# Designing a minibinder against an M28 family peptidase

Target, an M28 family peptidase: MNNSARFATVINCMDGRTQLPIINYMRTKFNVDYVDNITEPGPVKVIAEQSNDFQLRSIQQRVMISQDKHGSKHLALVAHYDCTGNHVEKNKQIEQLRKSLETIRLWGFKGMIVGLWVNENWQVEEITFNR

Starting minibinder, 69 residues: NNDEGATDEQALDLYQAFIREALSSESPPAEAFWRELLRIYARYEEGEITPGEMRRELRAAYRRYRAAQ

Modelled complex:
């Protein structure tokens, strides 16, 4: 019964205010049943800077589990308004998001990879990087 | 000449394959390999090494990893 369940992957902030908005967005947008949650305080900073080996390795391993065990074909990375784990201006968070998405493509995730922003109203916006 | 002919895509494809392999194990050698890979990539990203140099260093790191298994 659960063998046919569809999963997506999200790397999100620990901030509880982002959890339900992101889960709901991804279930609807990607037509999946479940979202594997990978959380870190300020994850776009962790990934973009590659500065904390323990956090980074743990994130990468959990992404591979989501893909390899659950067949996830969609991965989202989340930045958000009022992030205490990454206390920088939105423009900086968006640049960190861009760099992090480039980096994640190098981890071997085979599916679609997208960037998401949770705004001041706790609504989800997809961030696209054209160029 | 082969080093000059290496593309960014070729170097990054090899990096990706090695990252996946390093992540497939919890062993101290796999963690050491993973750490070497990140440092090689950082130098590439900063423009300190070419794609050909990156590929050579990646393969050298892999040989050390296999020898430590």
């Amino acid at each position: 019964m659960n063998n046919s369940a569809r999963f997506a992957t999200v790397i999100n902030c620990m901030d509880g205010r982002t959890q339900l908005p992101i889960i709901n967005y991804m279930r609807t947008k990607f037509n999946v049943d479940y979202v594997d949650n990978i959380t870190e305080p300020g994850p776009v900073k962790v990934i973009a800077e590659q500065s904390n080996d323990f956090q980074l390795r743990s994130i990468q391993q959990r992404v591979m589990i989501s893909q390899d065990k659950h067949g996830s074909k969609h991965l989202a990375l989340v930045a958000h308004y009022d992030c205490t784990g990454n206390h920088v201006e939105k423009n900086k968070q968006i640049e960190q998001l861009r760099k992090s998405l480039e980096t994640i493509r190098l981890w071997g995730f085979k599916g679609m990879i997208v960037g998401l922003w949770v705004n001041e109203n706790w609504q989800v916006e997809e961030i696209t990087f054209n160029r | 000449n082969n080093d000059e002919g290496a593309t960014d895509e070729q170097a990054l494809d090899l990096y990706q394959a090695f990252i996946r392999e390093a992540l497939s194990s919890e062993s101290p050698p796999a963690e050491a390999f993973w750490r070497e890979l990140l440092r090689i990539y950082a130098r590439y990203e900063e423009g300190e090494i070419t794609p050909g140099e990156m590929r050579r260093e990646l393969r050298a790191a892999y040989r050390r990893y296999r020898a430590a298994q």

The site is largely helical. One target stretch runs from Asp53 through Arg57 and Gln60 to Asp68; another includes Arg105, Leu106 and the loop residue Gly108. The binder meets them with helices 1 and 2 and the connecting loop.

All structures and binding outcomes here are computed, not measured. Each round changes the template, meaning the best design so far. Residues belong to the binder unless marked as the target's.

## Round 1: Glu31Val

Can the Glu31Val variant out-bind the starting template?

Prediction: Yes, it can. On helix 2, Glu31 rests against target Arg57, which valine only grazes. However, Ala22 gains a backbone hydrogen bond to that arginine, while Leu23 settles against it and bonds through its backbone to target Gln61. The shorter side chain may let helix 1 seat better. Val31 is carried forward.

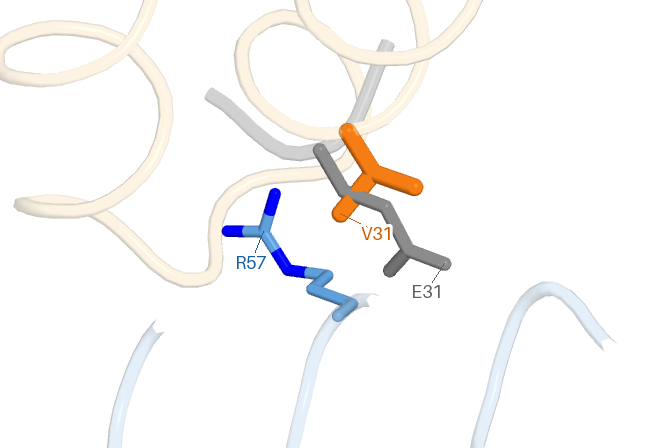
Glu31Val beside target Arg57, with the old side chain gray, the new one orange and target residues blue. These views use one predicted model apiece and draw its polar contacts as dashes; a bond that most other predictions lack is treated as absent in the text.

## Round 2: Arg35Val

Where does Arg35Val land relative to the template?

Prediction: Far below it. Arg35, on helix 2, forms a salt bridge with target Asp53. Short, uncharged valine hardly reaches that carboxylate, which probably explains the drop. Leu23 also loses its bond to target Gln61.

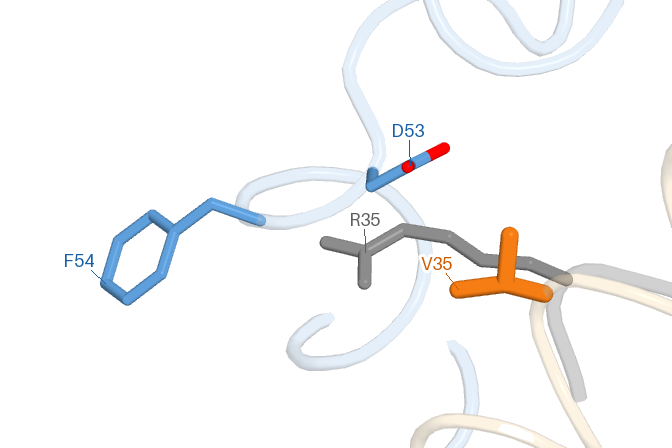
Arg35Val with target Asp53 and Phe54.

## Round 3: Trp34Val

Is Trp34Val neutral for binding?

Prediction: No, it is highly detrimental. From helix 2, Trp34 lies against target Asp53, Leu56, Arg57 and Gln60, hydrogen-bonding to the last. With valine, the binder cannot be placed reliably, suggesting that the broad indole ring anchors it.

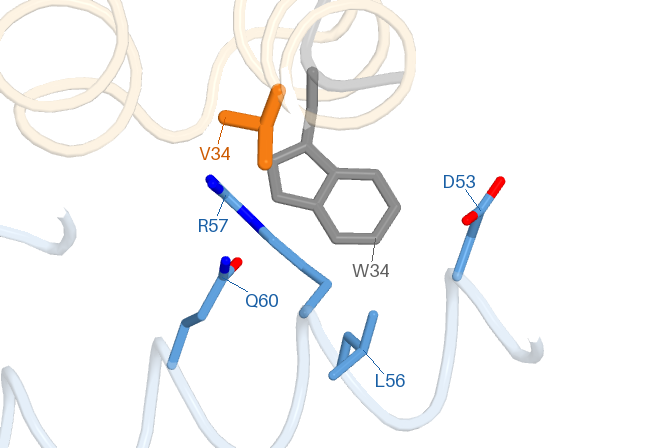
Trp34Val among target Asp53, Leu56, Arg57 and Gln60.

## Round 4: Glu26Asp + Leu38Arg

Where does Glu26Asp + Leu38Arg stand against the template?

Prediction: About level. In the loop, Asp26 keeps the hydrogen bond to target Gln61 and adds a salt bridge with target Arg57. On helix 2, where Leu38 makes only glancing contacts, arginine pairs with target Asp53 and bonds to the target's Gln50 backbone. Leu12 and Tyr15 leave target Leu106, perhaps cancelling these gains. Neither change is kept.

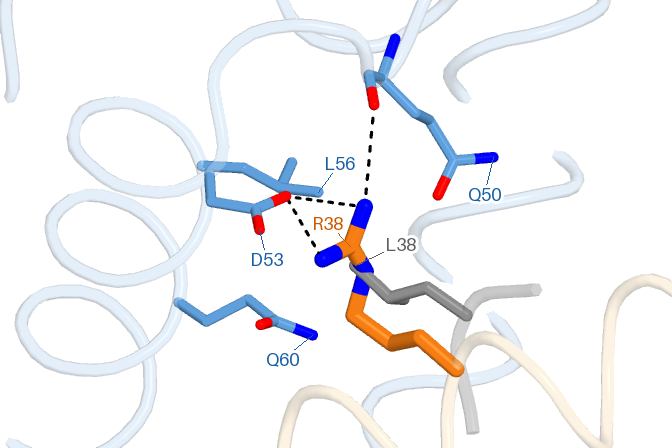
Leu38Arg with target Gln50, Asp53, Leu56 and Gln60.

## Round 5: Ala22Gln

What is the binding outcome of Ala22Gln?

Prediction: A large reduction. Ala22, on helix 1, bonds to target Arg57 through its backbone. Glutamine has the same backbone yet yields no dependable complex, so its larger side chain may crowd this close approach.

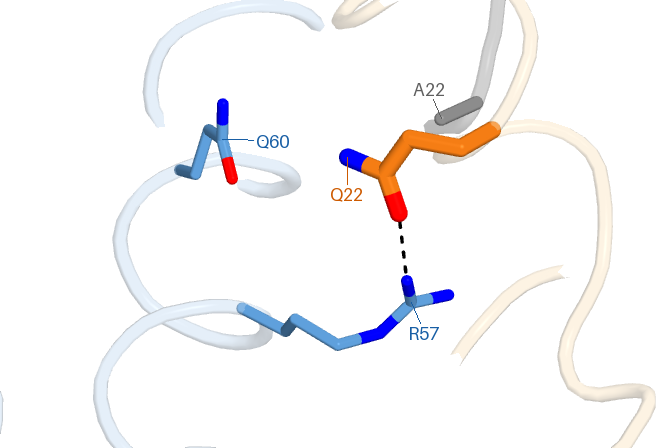
Ala22Gln near target Arg57 and Gln60.

## Round 6: Leu38His

Does the Leu38His variant bind more tightly than the template?

Prediction: No, much less tightly. Histidine presses against target Gln50 and Leu56, which leucine only brushes, and bonds to the former's backbone. Meanwhile, packing is lost between Tyr15 and target Leu106, and between Trp34 and target Gln60. The rigid ring may disturb more valuable contacts than it adds.

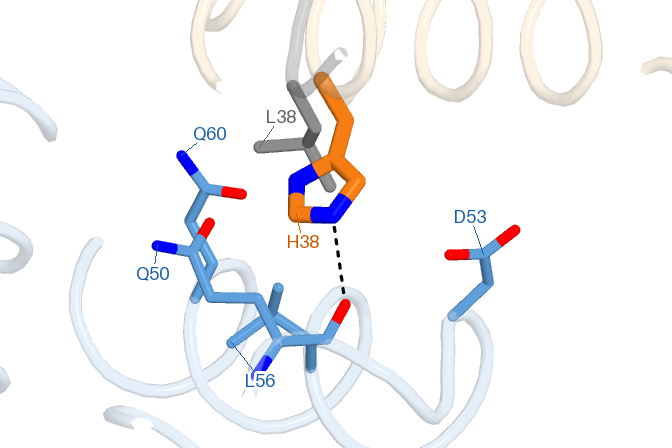
Leu38His with target Gln50, Asp53, Leu56 and Gln60.

## Round 7: Leu23Thr

Can the Leu23Thr variant out-bind the template?

Prediction: No, it falls far short. Leu23, on helix 1, spans target Arg57, Gln60 and Gln61; threonine holds only the last. The binder shifts, bringing Leu12 and Asp13 to target Lys110, while Leu12 and Tyr15 stop packing against target Leu106. Leucine's nonpolar bulk seems to steady this end of the helix.

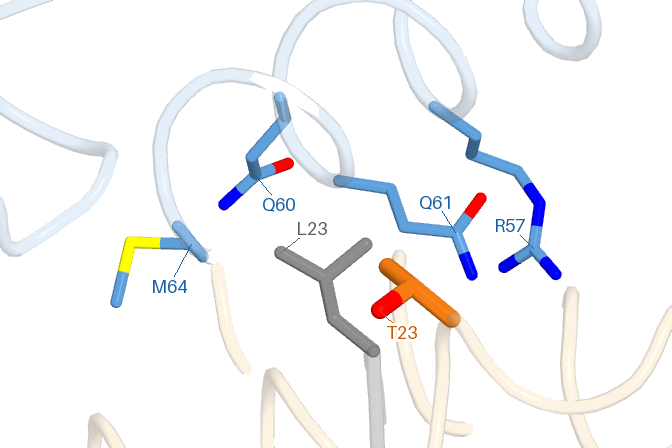
Leu23Thr among target Arg57, Gln60, Gln61 and Met64.

## Round 8: Tyr41Phe

Where does Tyr41Phe land relative to the template?

Prediction: Below it. Either ring reaches target Leu106 from helix 2. Without the hydroxyl, though, Gln16 switches hydrogen-bond partners, and Tyr15 and Trp34 lose some packing. A polar tip may help here, although no direct contact shows why.

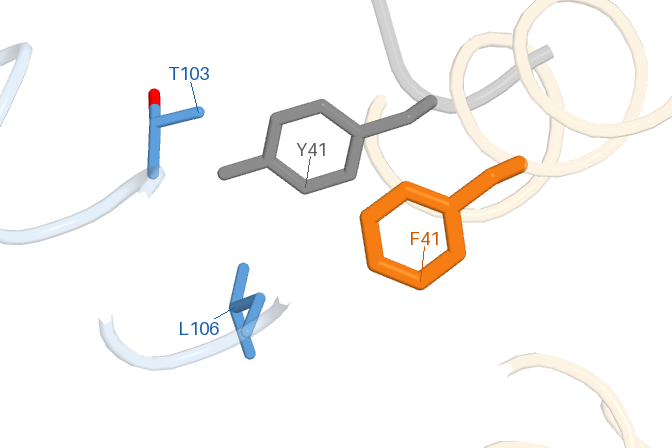
Tyr41Phe beside target Thr103 and Leu106.

## Round 9: Val31Leu

Is Val31Leu a neutral change?

Prediction: No, it is detrimental. Leucine makes fuller contact with target Arg57, but Leu23 loses its hold on target Gln61. Like the original glutamate, a longer side chain here may hinder the seating of helix 1.

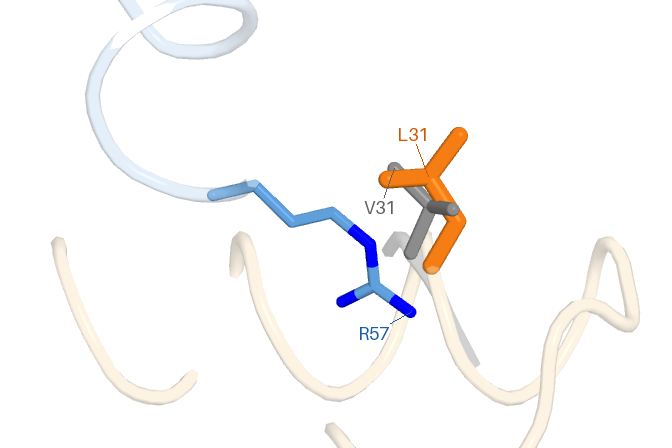
Val31Leu beside target Arg57.

## Round 10: Met54Leu

Where does Met54Leu stand against the template?

Prediction: Behind it. Neither residue at this helix 3 position touches the target consistently. Leu12 loses contact with target Leu106, so the effect may be indirect, through the binder's own packing.

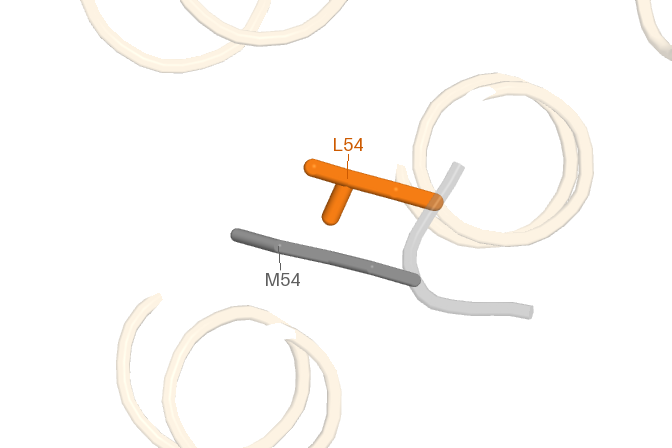
Met54Leu, with no target residue close enough to draw.

## Round 11: Leu23Ser

What does Leu23Ser do to binding?

Prediction: It sharply reduces it. Small, polar serine replaces the leucine covering target Arg57, Gln60 and Gln61, and no trustworthy bound arrangement emerges. As with threonine, lost nonpolar surface is the likely cause.

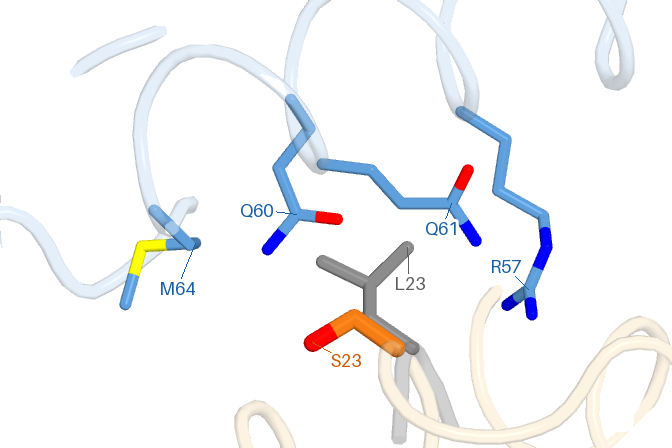
Leu23Ser among target Arg57, Gln60, Gln61 and Met64.

## Round 12: Tyr41Arg

Does the Tyr41Arg variant bind more tightly than the template?

Prediction: Yes, more tightly. Arginine still lies against target Leu106, but the binder repositions. Asp13 gains a salt bridge with target Lys110, while Tyr15 and Gln16 bond to the target backbone at Leu106 and Gly108, respectively. These gains apparently outweigh losses that include Leu12's packing against target Leu106. Like tyrosine, arginine offers a nonpolar stem tipped with a hydrogen-bond donor. Arg41 joins the template.

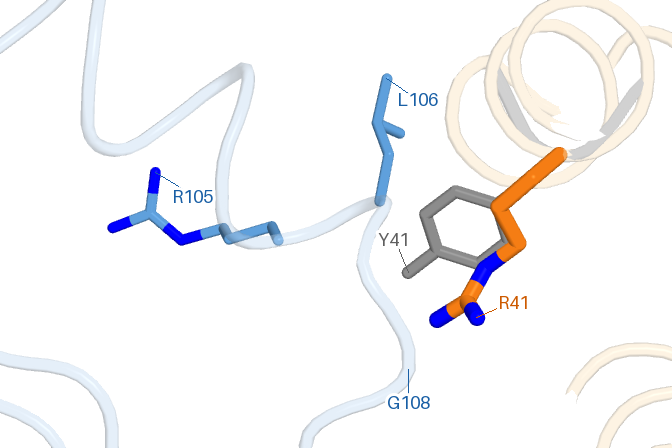
Tyr41Arg near target Arg105, Leu106 and Gly108, with the old binder laid onto the new pose.

## Round 13: Tyr15His + Arg20Lys

Can Tyr15His + Arg20Lys out-bind the template?

Prediction: Yes, it can. Both sit on helix 1. Lys20 preserves the salt bridge with target Asp68, while His15 gives up tyrosine's hydrogen bond and most of its packing at target Leu106. The contacts do not explain the gain, and neither change can be credited alone. Both are carried forward.

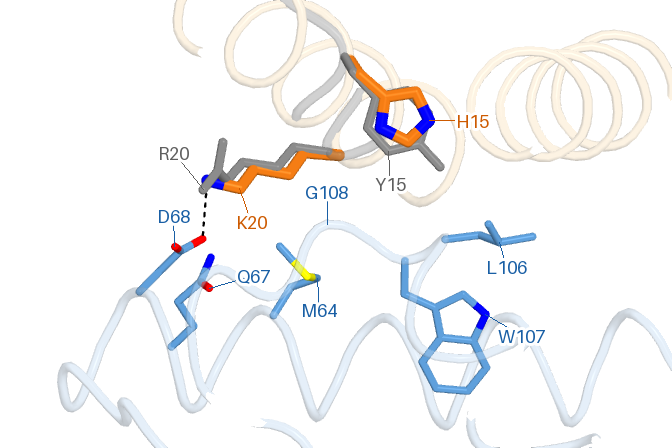
Tyr15His + Arg20Lys with target residues including Met64, Asp68 and Leu106.

## Round 14: Asp13Glu

Where does Asp13Glu land relative to the template?

Prediction: Roughly on par. The longer glutamate, on helix 1, loses the salt bridge with target Lys110 and finds no lasting replacement, suggesting that this pairing contributes little. Asp13 stays.

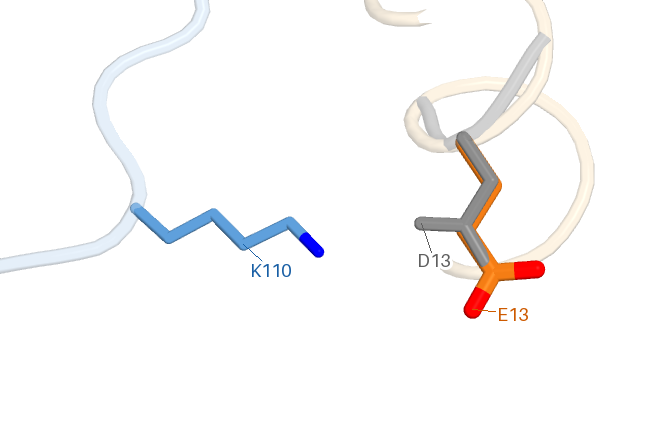
Asp13Glu near target Lys110.

## Round 15: Ala30Leu + Glu45Tyr

Is Ala30Leu + Glu45Tyr neutral for binding?

Prediction: No, it is strongly detrimental. At opposite ends of helix 2, Ala30 skims target Arg57 and Glu45 pairs with target Arg105. The variant has no convincing placement. Crowding by leucine, loss of the salt bridge, or both could be responsible.

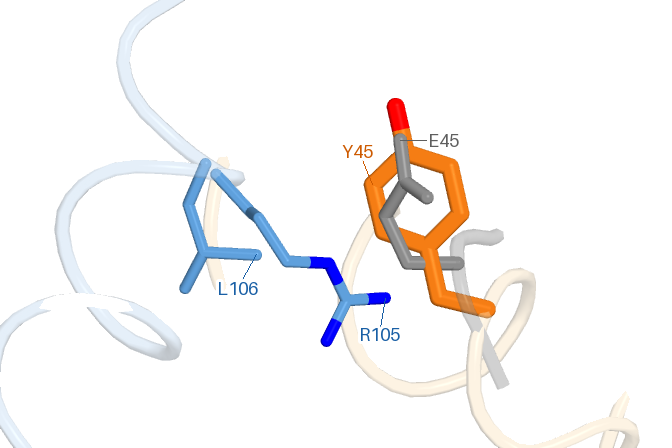
Glu45Tyr near target Arg105 and Leu106, with the variant laid onto the template's pose.

## Round 16: Val31Thr + Arg41Ile

Where does Val31Thr + Arg41Ile stand against the template?

Prediction: Far behind it. In this template Val31 rests on target Arg57, which threonine scarcely meets, and Glu26 loses its salt bridge there. Ile41 keeps contact with target Leu106, but Leu38 and Ala42 lose theirs. Both ends of helix 2 appear to loosen, and either change could be the cause.

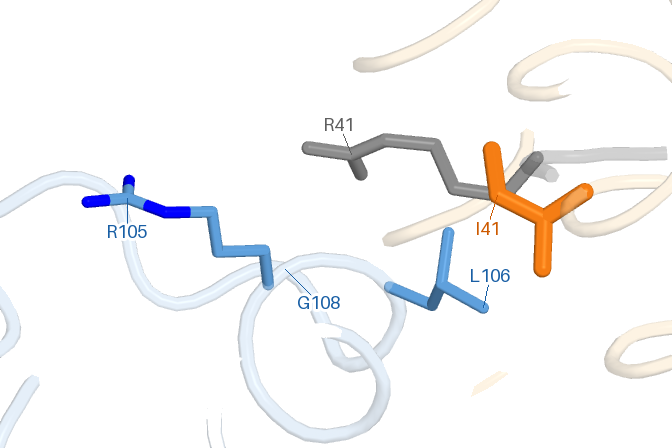
Arg41Ile with target Arg105, Leu106 and Gly108.

## Round 17: Glu26Asp

What is the binding outcome of Glu26Asp alone?

Prediction: No meaningful shift. Either acid pairs with target Arg57, so length seems unimportant at this loop position. Asp26 and Val31 also touch target Phe54, without evident benefit. Glu26 stays.

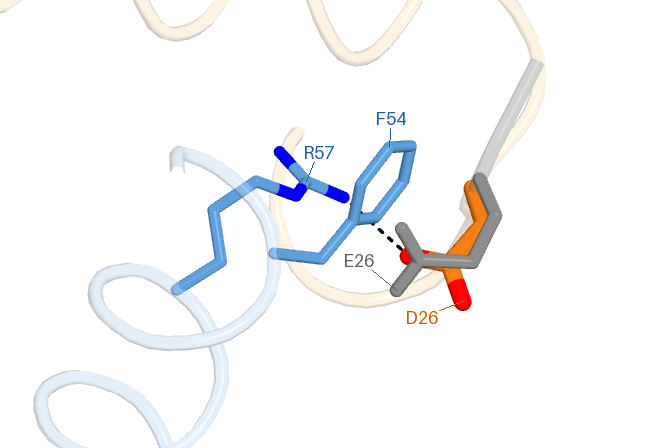
Glu26Asp beside target Phe54 and Arg57.

## Round 18: Tyr62Leu

Does the Tyr62Leu variant bind more tightly than the template?

Prediction: No, about as tightly. On helix 3, neither side chain has a persistent target contact, which fits the lack of effect. Tyr62 stays.

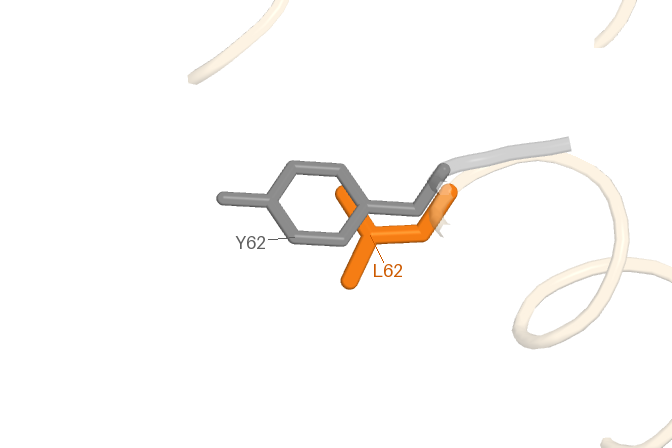
Tyr62Leu, with no target residue near enough to show.

## Round 19: Arg41Glu

Can the Arg41Glu variant out-bind the template?

Prediction: No, it falls short. Glutamate still meets target Leu106, but the binder moves. Leu12 returns to that leucine, while Asp13 loses target Lys110 and Gln16 loses target Met64 and Gly108. The shorter, oppositely charged side chain seems to undo part of the arrangement reached with arginine, so Arg41 stays.

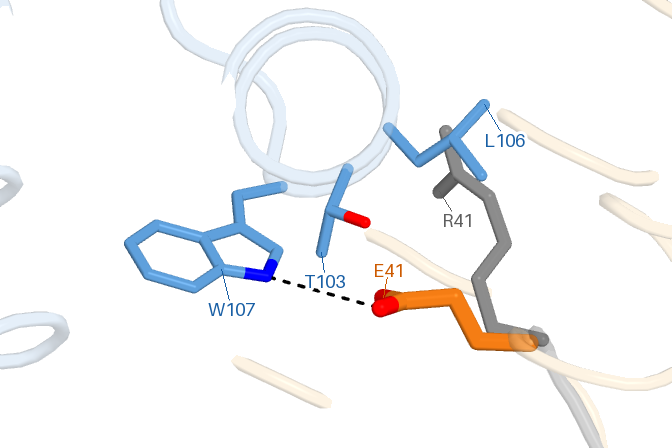
Arg41Glu near target Thr103, Leu106 and Trp107, with the old binder laid onto the new pose.

## The best design

The best design carries Tyr15His + Arg20Lys + Glu31Val + Tyr41Arg. It is predicted to bind far better than the start, with a confidently modelled interface.

Final sequence: NNDEGATDEQALDLHQAFIKEALSSESPPAVAFWRELLRIRARYEEGEITPGEMRRELRAAYRRYRAAQ

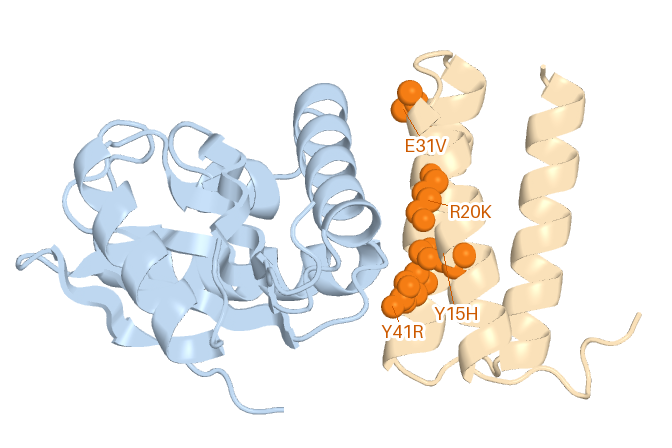
The final complex, with the target pale blue, the binder pale orange and side chains that differ from the start as orange spheres.

## What this target wants

The predictions favor a core built around target Arg57 and Gln60: a broad aromatic Trp34, a bulky nonpolar Leu23, a compact Val31 and a small Ala22. The backbones of Ala22 and Ser25 hydrogen-bond to that arginine, and either acid at binder position 26 can pair with it.

Around this core, they favor complementary charges, most clearly Arg35 opposite target Asp53. Lys20 pairs with target Asp68 and Glu45 with target Arg105, though neither is tested alone. Gln16 bonds to the target's Gly108 backbone, while Leu38, Arg41 and Ala42 cover target Leu106. Binder position 41 appears to prefer a long side chain with a hydrogen-bond donor, ideally arginine.

The predictions argue against shrinking Leu23, Trp34 or Arg35, enlarging Ala22 or Val31, and introducing His38, Phe41, Glu41 or Leu54. They also favor judging the whole interface, since a contact gained at one position can cost better ones elsewhere.